Q: The target is an HTH araC/xylS-type domain-containing protein from unclassified Streptomyces.

Target sequence: MPARARAVDDCAPDLLLPRLVHLDDLPELRRHLDGLARIRRRPGPDASARSTAALVALLLEIHAQAARAAGDLPALMDRRVHDVVEWLARHPTRRLDLHAAAASAELSADQFSRLFRRETGQSFRAYQVTVRIDRARELLAESGMTVSQVAKALGYADHRLFVRQFKARTGTAPGIWKRSA

Starting minibinder: DDTKIFLKRVAKVAKKLEKVNEAIEKGGPNSPEAKKLKDELRALLREALEEYEKQGILTKEQMDALIEQIIDLV

Backbone model:
């Protein structure tokens, strides 16, 4: 979609090759693109065959680099999932949008969702609830706050939702849990 | 095997580029036939690369930008 002006930015000479975060040899890809550009500038009598060979070589190089990236992908995603997990632990009252979290990890929403579930055992949304309920347990045990005050402090506009999520995670309603703490 | 599937897709791209080059030779790079065939080439390039987007190796934006760079150079 042209409405975001990204196409104009992509046309800048210094941006001919996008930043391919998970491909490990961008200069090699650029060499293949330069080969296509050279044939376009000086085509000669066998230009069709040469441009076909150059494009095939480029696609094969992308394939080879993608195979290496796939071998390393879990380690890279583990760190970026860890960064999001650490951020959520420090900000239990915040509700981070899936697309924002995925963008910070330089992944699509679908890619981030799959990786996050693999790494944490939970969906991104469910994990945020877990973090909030863990903090709720601490607040209920260590403060004089009421259940309602804890729910409000953790950003729940709906007290019933807080009670439901707390019970789902802990097995016990927060009022009962607080009395036994 | 993933490499065999990829090579079949590369063969389709190669054949389409030959037709693009023929159309450019006949009517120039901006002729209606050349533009039609470039659109078809664009679709075949996406097919060849879409699995890497699904695997998280490329974002959709990165894949689209790479395809457009290729199209601009052919």
């Amino acid at each position: 979609m042209p409405a975001r002006a990204r196409a104009v930015d992509d046309c800048a000479p210094d941006l001919l090759l996008p930043r391919l975060v998970h491909l490990d040899d961008l200069p090699e890809l650029r060499r293949h693109l330069d080969g296509l550009a050279r044939i376009r500038r000086r085509p000669g009598p066998d230009a069709s065959a040469r441009s076909t060979a150059a494009l095939v070589a480029l696609l094969l190089e992308i394939h080879a680099q993608a195979a290496r990236a796939a071998g390393d992908l879990p380690a890279l995603m583990d760190r970026r999932v860890h960064d999001v997990v650490e951020w959520l632990a420090r900000h239990p009252t915040r509700r981070l949008d899936l697309h924002a979290a995925a963008a910070s990890a330089e992944l699509s929403a679908d890619q981030f969702s799959r990786l996050f579930r693999r790494e944490t055992g939970q969906s991104f949304r469910a994990y945020q609830v877990t973090v909030r309920i863990d903090r709720a347990r601490e607040l209920l045990a260590e403060s004089g706050m009421t259940v309602s005050q804890v729910a409000k402090a953790l950003g729940y506009a709906d007290h019933r939702l807080f009670v439901r999520q707390f019970k789902a995670r802990t097995g016990t309603a927060p009022g009962i849990w607080k009395r036994s703490a | 095997d993933d490499t065999k599937i990829f090579l079949k897709r590369v063969a389709k791209v190669a054949k389409k580029l030959e037709k693009v080059n023929e159309a450019i030779e006949k009517g120039g790079p901006n002729s209606p036939e050349a533009k039609k065939l470039k659109d078809e080439l664009r679709a075949l390039l996406r097919e060849a690369l879409e699995e890497y987007e699904k695997q998280g190796i490329l974002t959709k934006e990165q894949m689209d930008a790479l395809i457009e760079q290729i199209i601009d150079l052919v």

A: All structures and binding outcomes here are computational predictions, and none has been measured.

Q: What happens with I to V at position 70 of the binder?

A: The modelled interface is essentially unchanged, so the starting design remains the current lead. In the binder's third helix, I70 rests against target L55 and L58, while the shorter valine reaches only L55. The pose shifts and adds contacts with target L33 and I62, which may compensate.

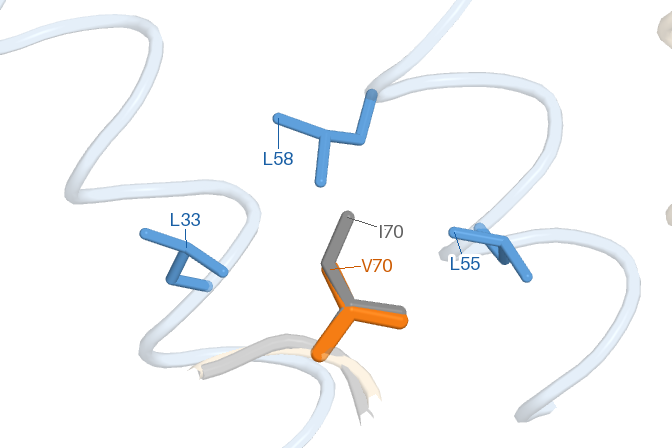
I to V at position 70 near target L33, L55 and L58, with the old side chain gray, the new one orange and target residues blue. These views use one predicted model apiece and draw its polar contacts as dashes; only those that persist from model to model count as bonds in the text.

Q: What about V to I at position 10, I to R at 57 and E to H at 61?

A: The modelled interface deteriorates, and all three are dropped. Binder I10 adds target L60 to valine's contacts. In the binder's loop, R57 keeps target A66 but trades A69 and A70 for L73 and L76, while binder H61 meets target Y127. The pose shifts, and binder N21 loses its hydrogen bond to target S51. A charge may suit that nonpolar patch poorly, but no substitution is isolated.

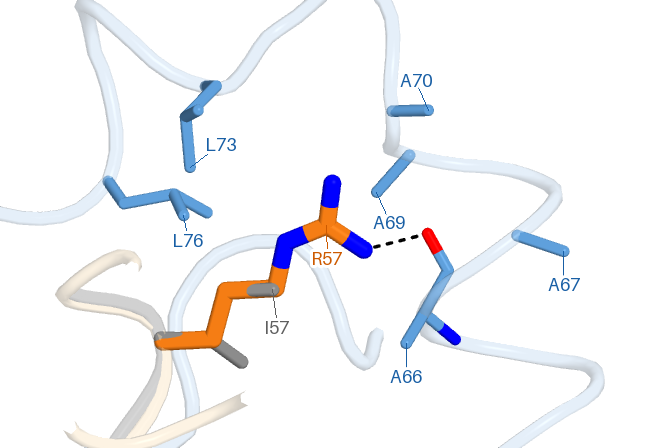
I to R at position 57, with target A66, A69, A70, L73 and L76.

Q: And F to R at position 6?

A: This improves the modelled interface and becomes the current lead. In the first helix, phenylalanine lies against target L59, L60 and H63. Arginine leaves the leucines but stays against H63 and hydrogen-bonds to it, while binder T3 loses its own bond there. Binder L49 also gains target I62. A long side chain with a polar tip plausibly suits this histidine.

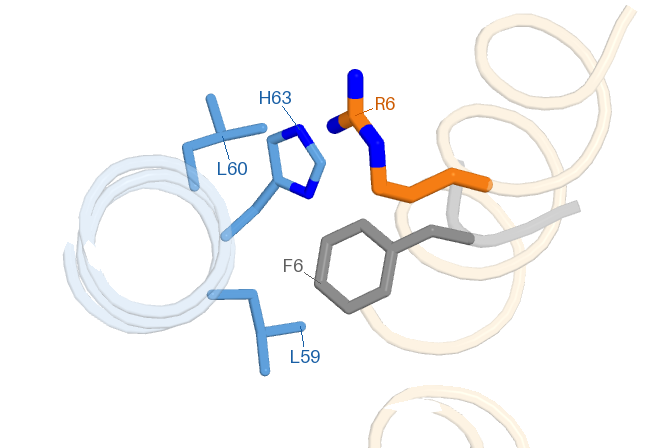
F to R at position 6, beside target L59, L60 and H63.

Q: How does a design fare with Q to E at position 62, D to E at 72 and L to K at 73?

A: The modelled interface holds level, so none is kept. All lie in the third helix. Binder E62 stays against target R19 and L20, moving its hydrogen bond from the backbone of R19 to that of V21. Binder E72 gains a backbone hydrogen bond with target R40. Binder K73 preserves leucine's contacts with target L33, L36 and A37, probably through its hydrocarbon stem.

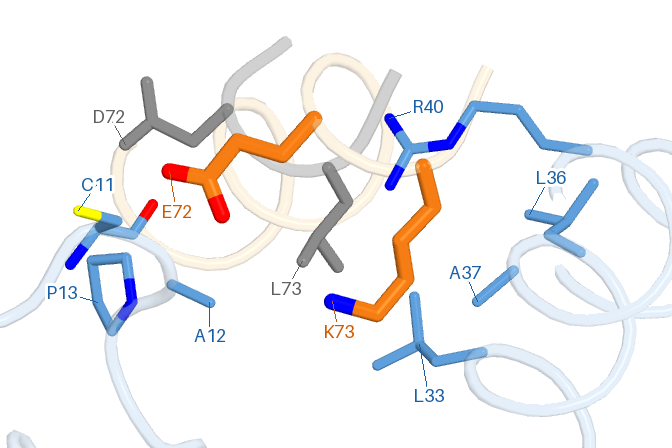
L to K at position 73 and D to E at 72, near target L33, L36, A37 and R40.

Q: What does L to R at position 73 do alone?

A: It makes no real difference to the modelled interface, and the current lead stands. Arginine covers the same target residues as leucine and, in a shifted pose, hydrogen-bonds to the backbone of target L33. An added hydrogen bond need not bring a predicted gain.

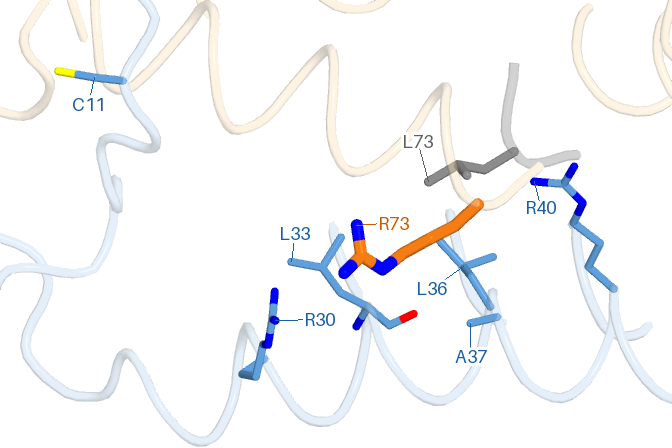
L to R at position 73, with target L33, L36, A37 and R40.

Q: What about L to F at position 45?

A: The modelled interface deteriorates sharply, so leucine stays. In the second helix, L45 only grazes target L55 and L59. Phenylalanine settles against L55, and binder L49 loses target I62, though binder L66 picks it up. The contacts hardly explain so large a loss; the rigid ring may disturb how the binder's helices fit together.

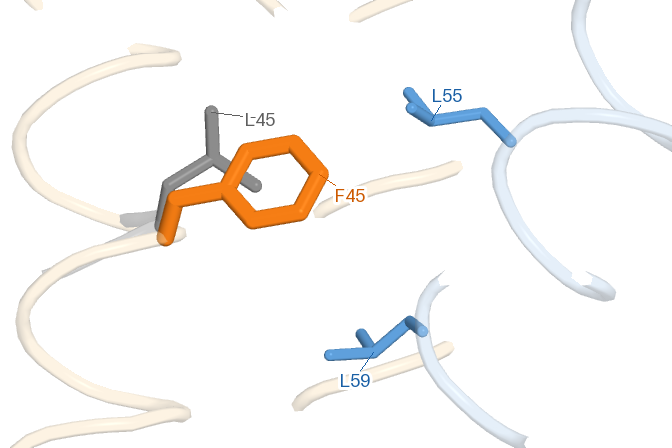
L to F at position 45, near target L55 and L59.

Q: And L to Y at position 58?

A: The modelled interface is much the same, and the substitution is set aside. Leucine in this binder loop touches target L20, and tyrosine reaches L23 as well. There seems to be room for a ring, but little reward.

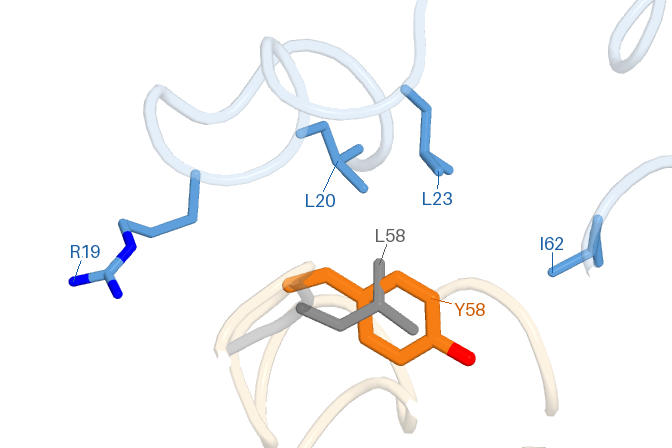
L to Y at position 58, with target L20 and L23.

Q: What comes of R to E at position 6, L to K at 45 and Y to F at 52?

A: A large deterioration of the modelled interface rules them out. The binder cannot be placed reliably, so its new contacts are unknown. In the current lead, R6 and Y52 both hydrogen-bond to target H63. This design reverses the charge of one, removes the hydroxyl of the other and puts a charge near target L55 and L59. Any of these could contribute.

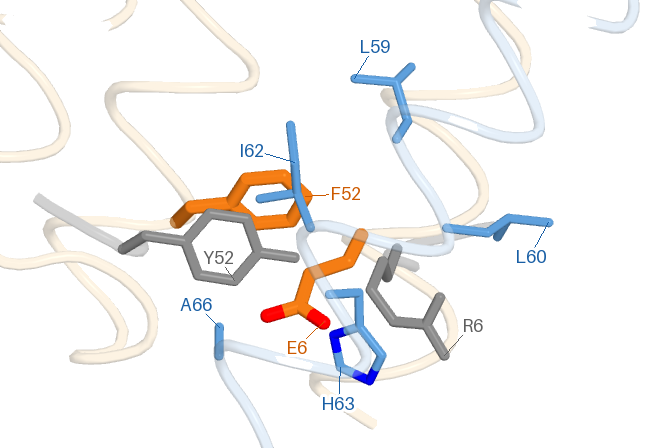
Y to F at position 52 and R to E at 6, laid onto the earlier pose near target L59, L60, I62, H63 and A66.

Q: What about Y to P at position 52?

A: Here the modelled interface deteriorates, and tyrosine is retained. From the second helix, Y52 lies against target I62, H63 and A66 and hydrogen-bonds to H63. Proline loses I62 and that bond, and a new backbone bond from binder A48 to H63 does not appear to compensate. Proline may also strain the helix.

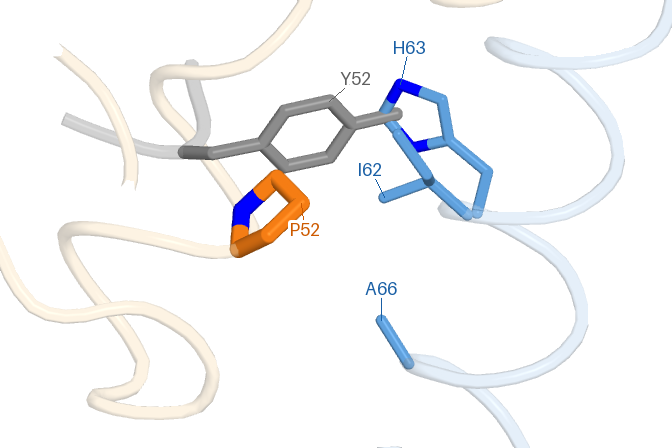
Y to P at position 52, beside target I62, H63 and A66.

Q: And R to E at position 6, L to F at 49 and L to Y at 66?

A: The modelled interface deteriorates severely, leaving the current lead in place. No trustworthy pose emerges. Binder L49 ordinarily contacts target I62 and binder L66 brushes it, so two rings might crowd that spot. Losing the binder's R6 could matter just as much.

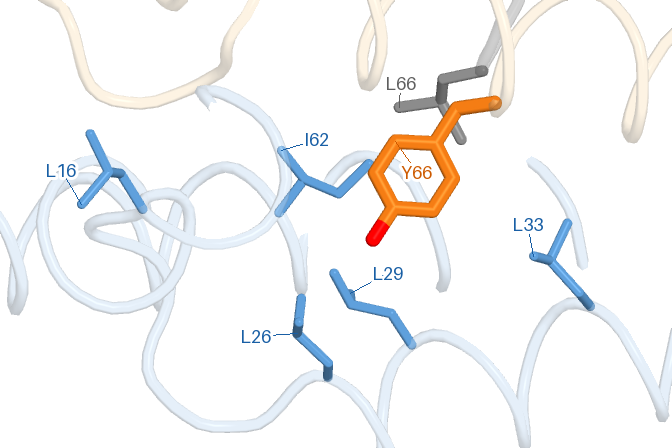
L to Y at position 66, with target L16, L26, L29, L33 and I62.

Q: What does E to L at position 51 do?

A: It leaves the modelled interface about where it is and is not adopted. The glutamate, in the second helix, only skims target H63, and leucine finds no lasting partner, so its hydrophobic surface seems to go unused.

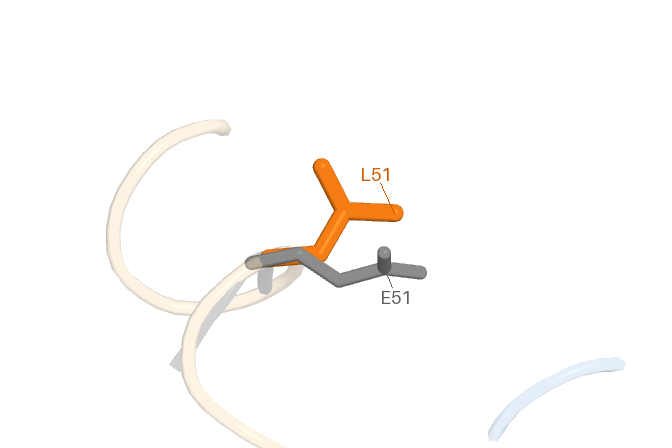
E to L at position 51, with no target residue close enough to draw.

Q: And L to V at position 73?

A: No appreciable change shows in the modelled interface, and the current lead stays. Valine keeps target L36 and A37 but falls short of L33. This position appears to tolerate quite different side chains.

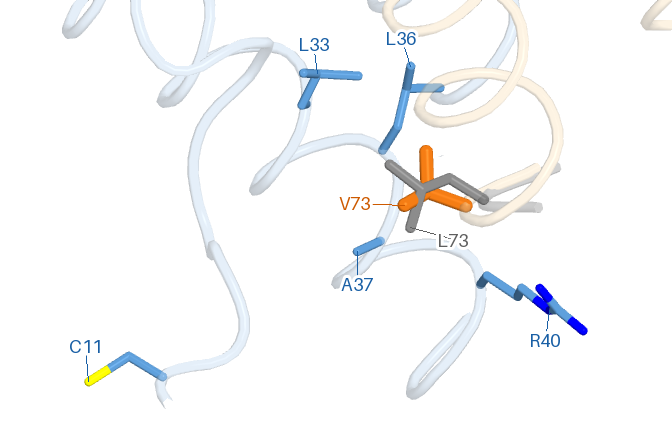
L to V at position 73, near target L33, L36 and A37.

Q: What about Q to N at position 55?

A: The modelled interface holds steady, so glutamine remains. Neither amide makes persistent contact with the target from this spot in the second helix, which probably explains why shortening it matters little.

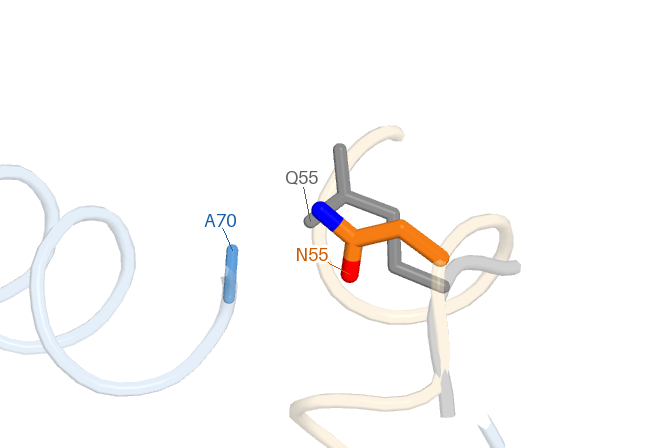
Q to N at position 55, with target A70.

Q: How about Y to M at position 52, A to G at 65 and D to E at 72?

A: Together they make the modelled interface deteriorate greatly, and none is carried forward. Binder M52 keeps tyrosine's nonpolar contacts but loses the hydrogen bond to target H63. Binder G65 just brushes target L16, E72 forms a backbone bond with target R40, and binder L49 loses target I62. The missing hydroxyl fits the other losses at position 52, though glycine could also loosen the third helix.

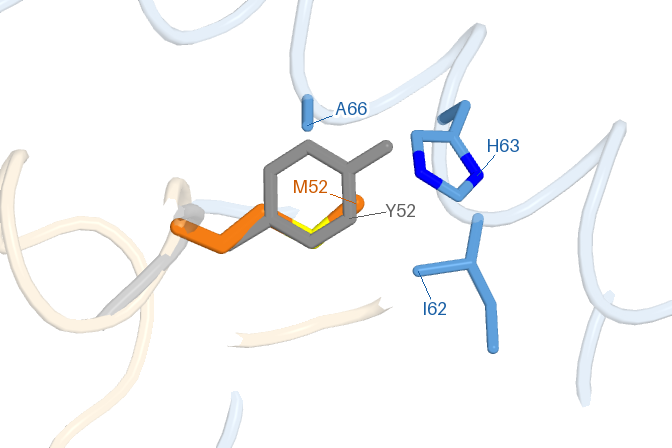
Y to M at position 52, beside target I62, H63 and A66.

Q: What happens with Q to G at position 62, D to E at 72 and L to R at 73?

A: The modelled interface improves, making this design the current lead. Glycine gives up glutamine's hold on target R19 and L20, but the neighbouring binder loop gains contacts. Binder I57 and T59 form backbone-to-backbone hydrogen bonds with target H22 and L20 respectively, and binder L58 meets target V21. Binder E72 makes its backbone bond with target R40, and R73 keeps leucine's contacts. Removing the side chain at 62 may let the loops approach each other, but that substitution is never tested alone.

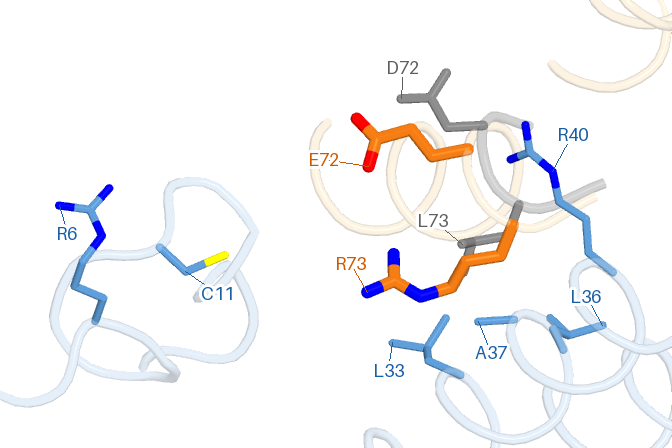
L to R at position 73 and D to E at 72, near target L33, L36, A37 and R40.

Q: And V to S at position 10, E to N at 18 and R to L at 73?

A: With these the modelled interface deteriorates, and they are discarded. In the first helix, serine largely loses valine's contact with target V56 and L59, while N18 gains a hydrogen bond to target T52. Binder L73 touches the same residues as arginine. Lost hydrophobic packing at position 10 is a plausible but unproven cause.

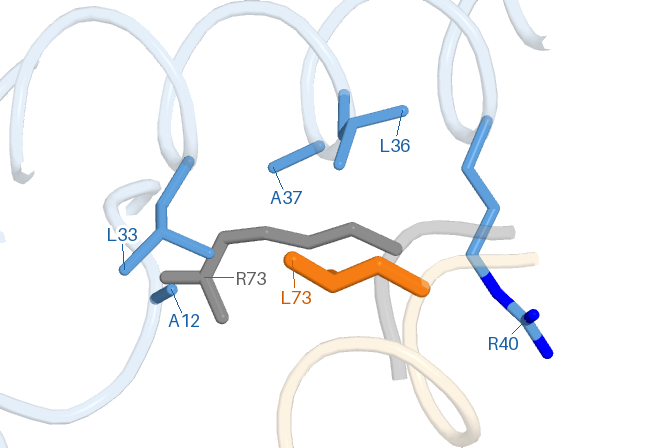
R to L at position 73, with target L33, L36 and A37.

Q: Which design is best overall?

A: The one with F to R at position 6, Q to G at 62, D to E at 72 and L to R at 73. Its modelled interface is confidently predicted and improves on the start.

Final sequence: DDTKIRLKRVAKVAKKLEKVNEAIEKGGPNSPEAKKLKDELRALLREALEEYEKQGILTKEGMDALIEQIIERV

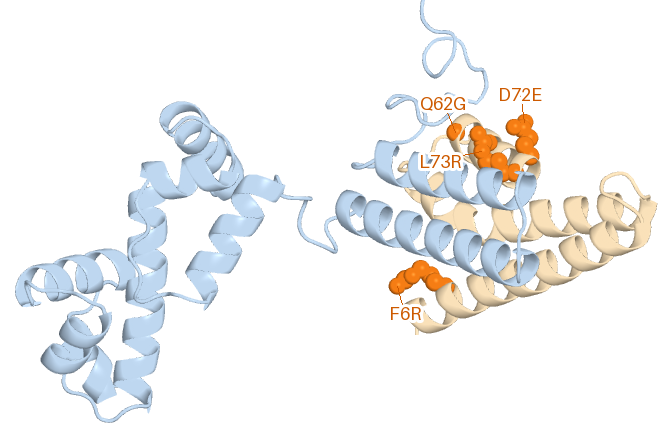
The final complex, with the target pale blue, the binder pale orange and side chains that differ from the start as orange spheres.

Q: What does this target want from a binder?

A: The predictions favor aliphatic side chains along the target helix bearing L55, V56, L58, L59 and I62, supplied by binder V10, V13, L17, L49, L66 and I70. Binder N21 adds hydrogen bonds to target S48 and S51. Around target H63, they favor arginine at binder position 6 and tyrosine at 52, which offers both a ring and a hydroxyl.

They also favor backbone pairing of binder I57 and T59 with the target's loop at L20 to H22, seen in the design with glycine at 62. Binder position 73 covers target L33, L36 and A37 but accepts varied side chains, and the substitutions at 51 and 55 matter little.

The clearest things to avoid are phenylalanine at binder position 45 and proline at 52. Other replacements of Y52, glutamate at 6, serine at 10, arginine at 57 and rings at 49 and 66 also look unfavorable, though they appear only alongside other substitutions.